The target was the bacterial phosphate uptake regulator PhoU.

Target sequence: MAVDLRVIIAVLKINNDLERIGDLAVAIAERAASLSTVREISLPFDFGRMSGRVQEMLRKSLDALVQWNIGLANDVCSLDDEVDEENRAMYRNVREAILQHPDHSEQLLGGLSVSRYLERIADHATNIAEDVIYLISGSIVRHSMYEDDKFRPVELSEIN

Starting minibinder: RRRRRRRDEDDEEEEEEDEEELDEFLELFAELARALENPNPGNPELAKELLEKFGGSKEILRRLGRRIFRREQRRIKRKLRR

Predicted structure:
């Protein structure tokens, strides 16, 4: 009974993340359309690498949910640090490019917006993965002695 | 057990459908990423096409989430009957 309610609550939270991911994908497409009409510069960051990592995270988070696979969920959490670093690198590169060419600032900030939307999708994929870990580990962790806490959710009994 | 196997088969078909819809969404996402890497400021039709495709793909993710939620509700109801 309590495990079943936890599953329903987690799935409701995951559905909210999916809706946000859909909104962000539309926002990226809107920015891409705007950039393709006026963009005359190469953006100073690797969208292929960043988007590839985000795609991998999203695929794994949903497969982890459907298959109840904690290994896939842990993979998602590990990839999140790489997306965060790529976004920080994009911020630095855009800042430097604006300082050198202020007349390109609108296009450069548009590219930064895409990077930030990609990071937010990765965050939502990580939220989904963490909920899957919580579902699986909640059943297991109550019987374990905290041997692996890297991706383990905090239980109420541990707050005391 | 015939009714139970029928329901399990429906869940497996829905899970396969979930993965197919996710594949469709992710392929659109990959197409968008490639457009961002190789921008063509003189190709507004590609950007317009991508925007239209993603406008429809948002519903793909909403359908997926609703189907997953309903499937888990059915699984819980089946457990309560045992």
């Amino acid at each position: 009974m309590a495990v079943d309610l936890r599953v329903i609550i987690a799935v409701l939270k995951i559905n909210n993340d999916l809706e946000r991911i859909g909104d962000l994908a539309v926002a990226i497409a809107e920015r891409a359309a705007s950039l393709s009409t006026v963009r005359e510069i190469s953006l100073p960051f690797d969208f292929g690498r960043m988007s590839g990592r985000v795609q991998e995270m999203l695929r794994k988070s949903l497969d982890a949910l459907v298959q109840w696979n904690i290994g896939l969920a842990n993979d998602v959490c590990s990839l999140d640090d790489e997306v965060d670093e790529e976004n920080r690198a994009m911020y630095r590169n855009v800042r430097e490019a604006i300082l050198q060419h202020p007349d390109h600032s609108e296009q450069l900030l548009g590219g930064l917006s895409v990077s930030r939307y990609l990071e937010r999708i990765a965050d939502h994929a990580t939220n989904i993965a963490e909920d899957v870990i919580y579902l699986i580990s909640g059943s297991i962790v109550r019987h374990s002695m905290y041997e692996d806490d890297k991706f383990r959710p905090v239980e109420l009994s541990e707050i005391n | 057990r015939r009714r139970r196997r029928r329901r399990d088969e429906d869940d497996e078909e829905e899970e396969e459908e979930d993965e197919e819809e996710l594949d469709e969404f992710l392929e659109l996402f990959a197409e968008l990423a490639r457009a961002l890497e190789n921008p063509n400021p003189g190709n507004p039709e590609l950007a317009k096409e991508l925007l239209e495709k993603f406008g429809g793909s948002k519903e793909i993710l909403r359908r997926l989430g609703r189907r997953i939620f309903r499937r888990e509700q059915r699984r819980i109801k089946r457990k309560l009957r045992r």

All structures and all effects on binding described here came from computational prediction, not from measurement.

Trial 1 tested Phe29His in the binder's first helix, with the starting design as the reference. The phenylalanine had rested against the target's Ser51, Gln55, Leu118 and Ile121. Predicted binding was sharply reduced. Histidine hydrogen-bonded to Ser51 and still touched Gln55, but it lost Leu118 and Ile121, and the distant salt bridge from binder Lys79 to target Asp4 disappeared. A polar ring was probably a poor match for this partly hydrophobic site.

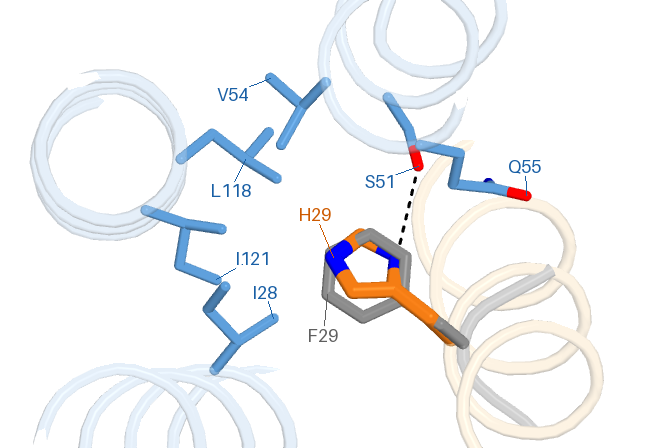
Phe29His is shown with the old side chain in gray, the new one in orange and target residues, including Ser51, Gln55, Leu118 and Ile121, in blue. In every panel, a dashed line is a polar contact in that particular model; only those that persist from model to model count as bonds in the text.

Trial 2 combined Phe29His with Phe25Trp, Gly65Ser and Leu80Phe. Binder Phe25 had lain against the target's Ile21 and Ala25, the backbone of Gly65 had hydrogen-bonded to target Asn15, and Leu80 had touched target Met1. The variant scored far below the reference, and its placement was too uncertain to reveal contacts. Phe29His had been damaging alone, so the other substitutions could not be judged.

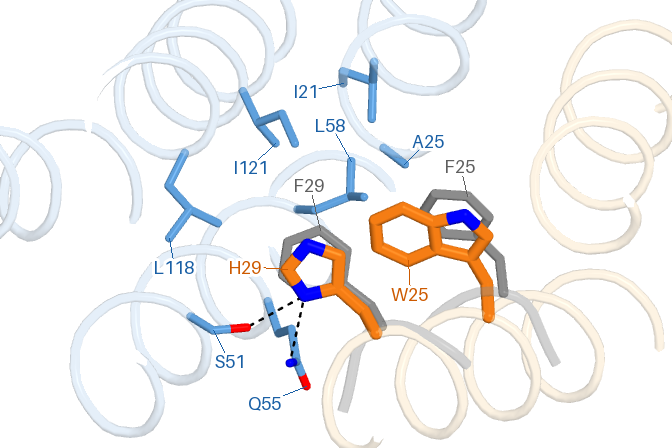
Phe29His and Phe25Trp are shown with target residues including Ile21, Ala25, Gln55 and Leu118.

In trial 3, Ile76Gln replaced a side chain in the second helix that touched the target's Asp4 and Ile8. Predicted binding was essentially unchanged. Glutamine lay against target Val3 and Val7 instead, and binder Lys79 lost its salt bridge to Asp4. Neither the isoleucine nor that bridge appeared indispensable.

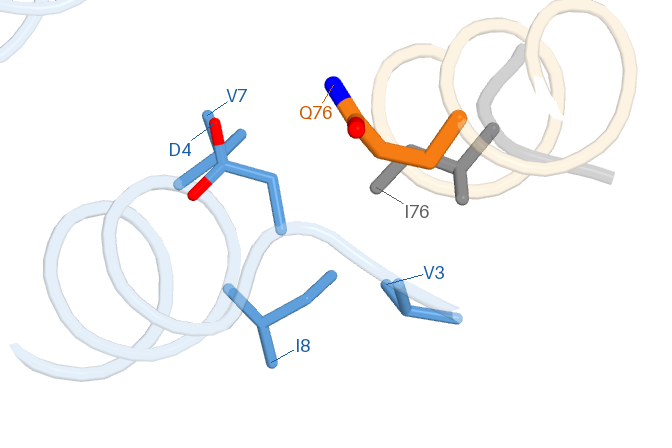
Ile76Gln is shown with target Val3, Asp4, Val7 and Ile8.

Trial 4 made Asp23Tyr in the first helix, where the aspartate had formed a salt bridge with the target's Arg59. The modelled interface deteriorated. Tyrosine only grazed Arg59, and gains elsewhere, including contacts from binder Asp18 and Glu19 to target Val66, did not compensate. The likely cost was the loss of a negative charge beside the arginine.

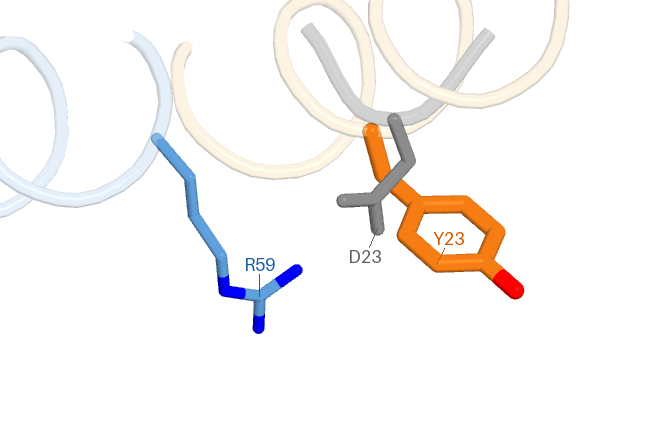
Asp23Tyr is shown with target Arg59.

Trial 5 brought together Glu15Thr, Leu22Met, Phe25Leu and Leu80Met. On the target, the binder's Glu15 had touched Val66, its Leu22 had met Arg59 and Leu62, its Phe25 had covered Ile21 and Ala25, and its Leu80 had reached Met1. This design was predicted to bind much worse. Met22 kept the leucine's partners, but Thr15 had no consistent contact, Leu25 merely brushed target Leu58, and Met80 hardly reached target Asp4. Binder Lys79 again lost its salt bridge. Thinner packing plausibly explained the decline, though no single substitution could be blamed.

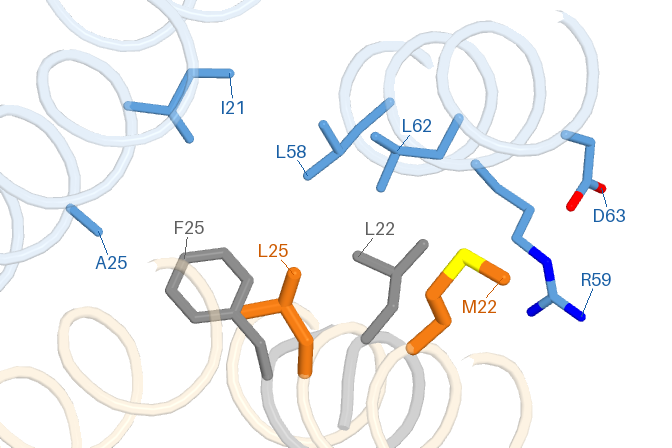
Leu22Met and Phe25Leu are shown with target residues including Ile21, Ala25, Arg59 and Leu62.

Trial 6 introduced Glu19Tyr in the first helix, where the glutamate had sat near another negative charge, the target's Asp63. Predicted binding improved, and this design became the reference. Tyrosine lay against target Leu62, Asp63 and Val66 and hydrogen-bonded to Asp63. Binder Asp18 also gained contact with target Leu62, and binder Leu64 with target Leu18. The substitution probably both relieved repulsion and supplied a ring to cover hydrophobic surface, with a hydroxyl suited to the neighboring carboxylate.

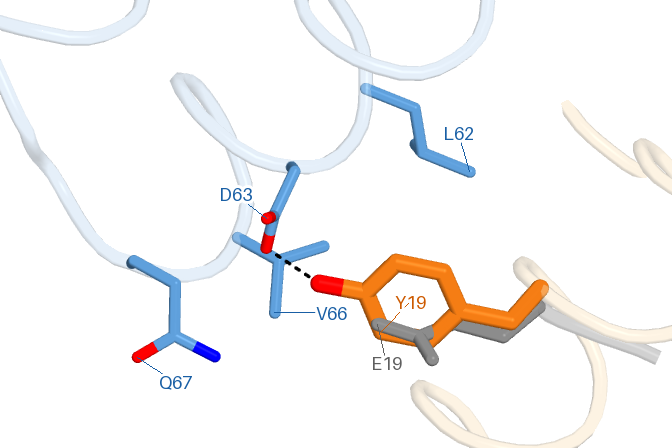
Glu19Tyr is shown with target Leu62, Asp63, Val66 and Gln67.

Trial 7 made Asn40Gly in the loop between the binder's helices, where the asparagine had only skimmed the target's Ser36. The variant scored level with the reference. Glycine made faint contact with target Ser36 and Arg39, while the backbone hydrogen bond between binder Gly42 and Ser36 was lost. The asparagine side chain seemed to contribute little.

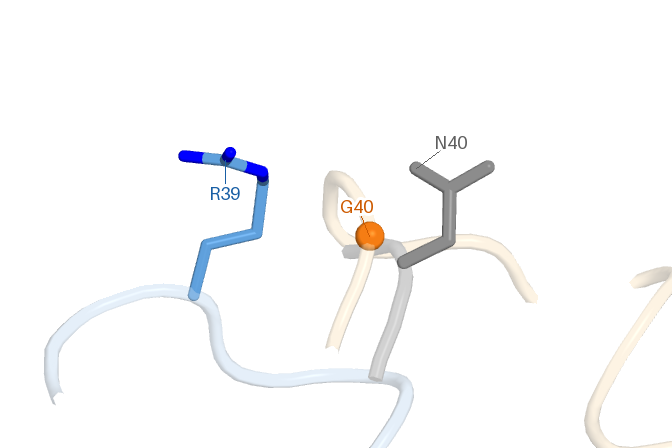
Asn40Gly is shown with target Arg39.

Trial 8 combined Asp18Glu, Pro39Leu, Lys58Asn and Leu64Asp. Binder Asp18 had touched target Leu62, Pro39 had met target Glu40, and Leu64 had rested on target Leu18. Binder Lys58 had lain along the target's Gly22 and Val26 and formed a salt bridge with its Asp23. Predicted binding fell steeply, and no reliable arrangement of the complex emerged. Removing the lysine's charge and placing a carboxylate beside a leucine were both plausible causes, but neither was tested alone.

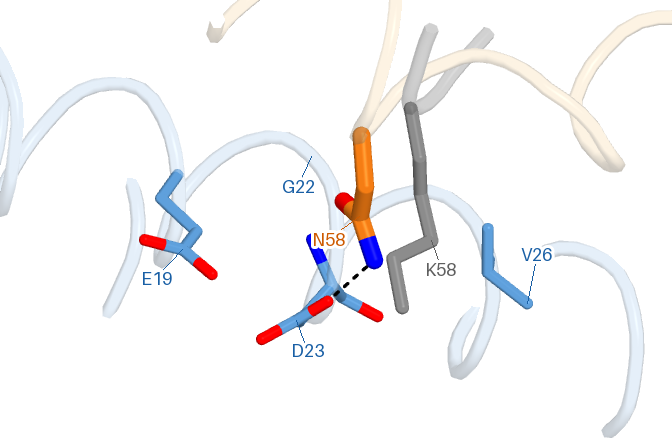
Lys58Asn is shown with target Glu19, Gly22, Asp23 and Val26.

In trial 9, Pro44Leu changed a residue near the start of the second helix that had no lasting contact with the target. The design was predicted to bind worse. Leucine reached target Ser36 and Thr37, and binder Pro39 picked up target Leu35. However, binder Gly42 lost its hydrogen bond to Ser36, Leu51 left target Ala33, and Ile68 left target Val11. That hydrogen bond had been dispensable in trial 7, so a broader shift of the helix, which proline may have held in place, was the likelier explanation.

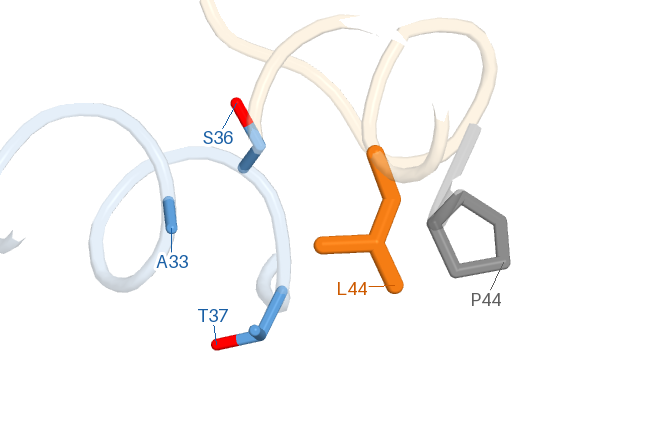
Pro44Leu is shown with target Ala33, Ser36 and Thr37.

Trial 10 tested Tyr19Asp, replacing the ring that touched the target's Leu62 and Val66 and hydrogen-bonded to its Asp63. Predicted binding was reduced. Aspartate put a negative charge beside Asp63 again, and the contacts that binder Asp18 and Leu64 had gained with the tyrosine disappeared. Target Leu58 exchanged binder Leu26 for Leu22 and Phe25. Both acidic residues had now fared worse than tyrosine, consistent with repulsion and poorer coverage of the hydrophobic patch.

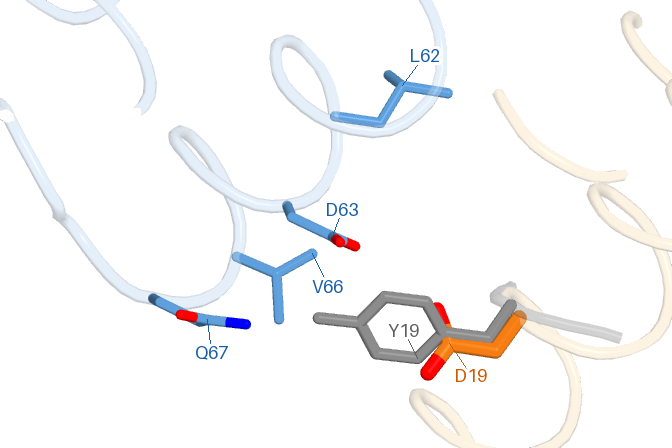
Tyr19Asp is shown with target Leu62, Asp63, Val66 and Gln67.

Trial 11 joined Gly42Asp, Lys58Ser, Arg62Phe and Gly65Leu. The two binder glycines had made backbone hydrogen bonds to the target's Ser36 and Asn15, respectively, while Lys58 and Arg62 had formed salt bridges with the target's Asp23 and Glu19. The variant scored far below the reference and could not be placed with confidence. Stripping the positive charges that faced this acidic stretch may have been responsible, as may crowding where glycine had been.

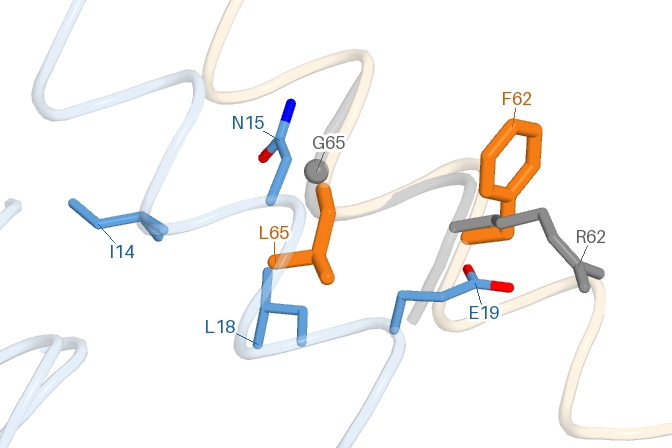
Gly65Leu and Arg62Phe are shown on the earlier design's pose, with target Ile14, Asn15, Leu18 and Glu19.

Trial 12 made Ile76Arg. In the current reference, this isoleucine touched the target's Asp4, Val7 and Ile8. The modelled interface deteriorated severely. Arginine kept Asp4 and Val7 and even formed a salt bridge with Asp4, but it lost Ile8. Farther away, binder Asp18, Tyr19 and Leu61 lost contact with target Leu62, Val66 and Leu18, respectively. Glutamine had given up Ile8 without penalty, so the local contacts did not explain the result. The long, charged side chain may have shifted how the whole binder sat.

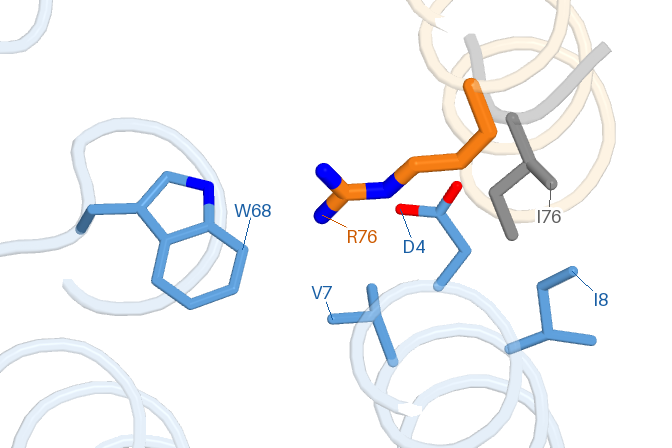
Ile76Arg is shown with target Asp4, Val7, Ile8 and Trp68.

Trial 13 combined Phe29Leu, Glu37Asp, Phe69Val and Lys77Arg. Binder Phe29 had touched the target's Gln55, Leu118 and Ile121. Binder Glu37 had sat near the negatively charged target Asp46, touching Phe47 and hydrogen-bonding to the backbone of Gly48. In the second helix, Phe69 had covered target Ile8, Val11 and Leu12, while Lys77 had no persistent partner. The design was predicted to bind better and became the reference, with all four substitutions carried forward.

Leu29 made only light contact with target Ile28, Ser51, Val54 and Leu118. Asp37 stayed near target Asp46, now touching it, and hydrogen-bonded to the backbones of both Phe47 and Gly48. Val69 met target Val11, Leu12 and Asn15, and Arg77 remained unengaged. Binder Leu22 gained target Leu58 and binder Ala33 gained target Phe47, while Gly65 lost its hydrogen bond. Smaller side chains may have let the helices settle more closely, but the gain could be credited only to the set. Leucine's acceptability at position 29, unlike histidine's, suggested that nonpolar character mattered more there than a ring.

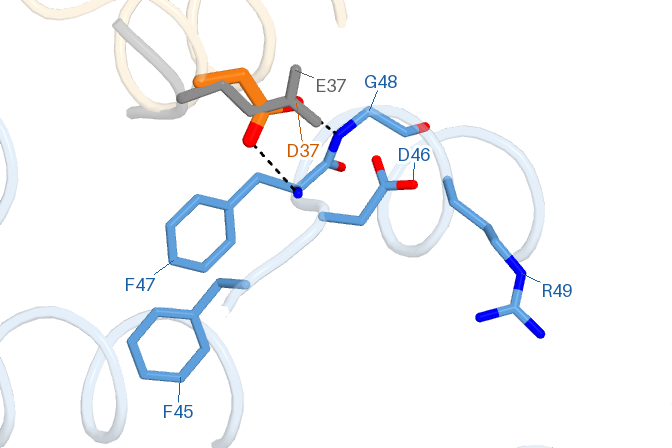
Glu37Asp is shown with target Phe45, Asp46, Phe47, Gly48 and Arg49.

Trial 14 made Pro41Arg in the binder's loop, where the proline had touched the target's Glu40. Predicted binding stayed about the same. Arginine formed no stable contact, despite the prospect of pairing with the glutamate, suggesting that this position was peripheral.

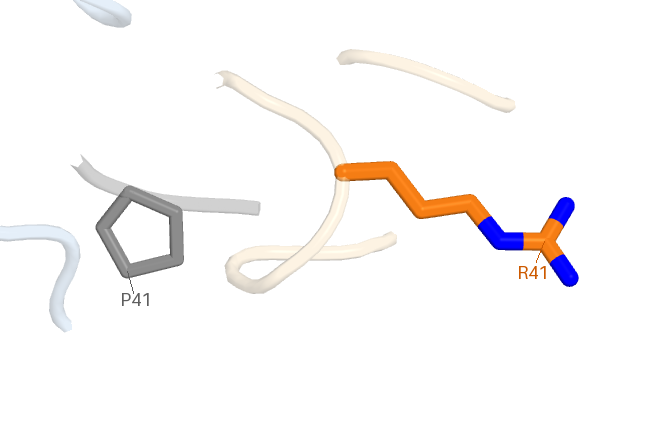
Pro41Arg is shown with the old binder laid onto the new pose and no target residue close enough to draw.

In trial 15, Ala30Ser altered a first-helix residue that lightly touched the target's Ser51 and Gln55. The modelled interface neither improved nor deteriorated appreciably. Serine hydrogen-bonded to Gln55, but that bond may only have replaced similar ones to water.

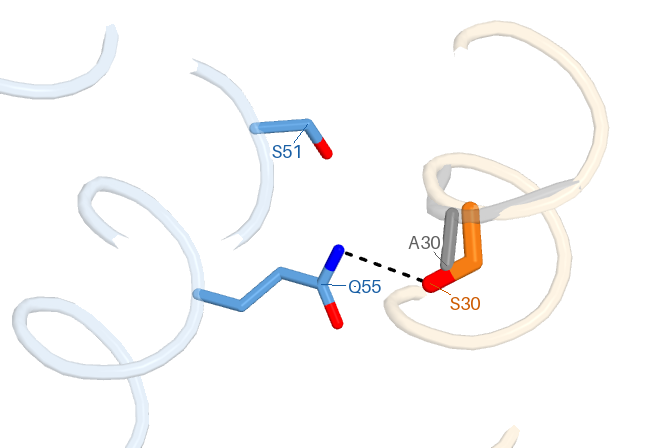
Ala30Ser is shown with target Ser51 and Gln55.

Trial 16 combined Phe25Met, Leu29Val, Ile68Val and Glu72Leu. Binder Phe25 had covered target Ile21 and Ala25, and Leu29 had lightly touched the patch around target Leu118. Binder Ile68 had met target Val11 and Leu65, and Glu72 had lain against target Val7 and Val11. Predicted binding was greatly reduced, with no trustworthy model of the complex. Shrinking several hydrophobic side chains together may have left gaps, though individual effects could not be separated.

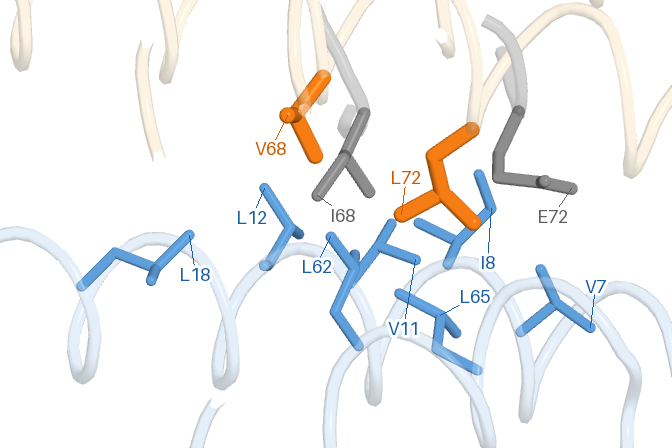
Glu72Leu and Ile68Val are shown on the earlier design's pose, with target residues including Val7, Val11 and Leu65.

The best design overall came from trial 13. It carried Glu19Tyr, Phe29Leu, Glu37Asp, Phe69Val and Lys77Arg, had a confidently modelled interface, and was predicted to bind far better than the starting design.

Final sequence: RRRRRRRDEDDEEEEEEDYEELDEFLELLAELARALDNPNPGNPELAKELLEKFGGSKEILRRLGRRIVRREQRRIRRKLRR

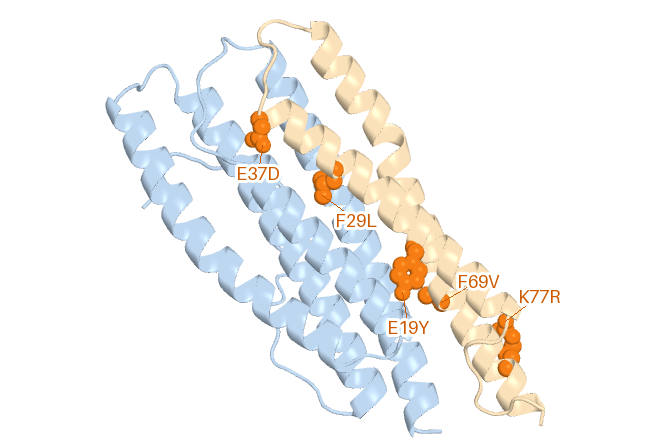
The final complex is shown with the target in pale blue, the binder in pale orange and side chains that differ from the start as orange spheres.

The predictions favored a binder that laid two helices along PhoU's hydrophobic surface. Binder Leu22, Phe25, Leu26, Leu32 and Leu36 supplied much of the first helix's packing, with Leu51, Phe54, Leu61, Leu64, Ile68 and Val69 doing so for the second, although none was tested alone. The clearest preferences were for tyrosine at binder position 19, beside target Leu62, Asp63 and Val66, and for aspartate at 23, facing target Arg59. Position 29 appeared to need a nonpolar side chain. Combined substitutions gave weaker support for keeping Phe25, for positive charges at 58 and 62 opposite target Asp23 and Glu19, and for aspartate at 37 against the target's loop backbone. Positions 30, 40 and 41 each tolerated the alternative tried, and 76 accepted glutamine.

The predictions disfavored an acid at binder position 19, tyrosine at 23, histidine at 29, leucine in place of Pro44 and arginine at 76. A new hydrogen bond or salt bridge was not enough by itself to improve predicted binding, and both advances came with added hydrophobic contacts elsewhere along the interface.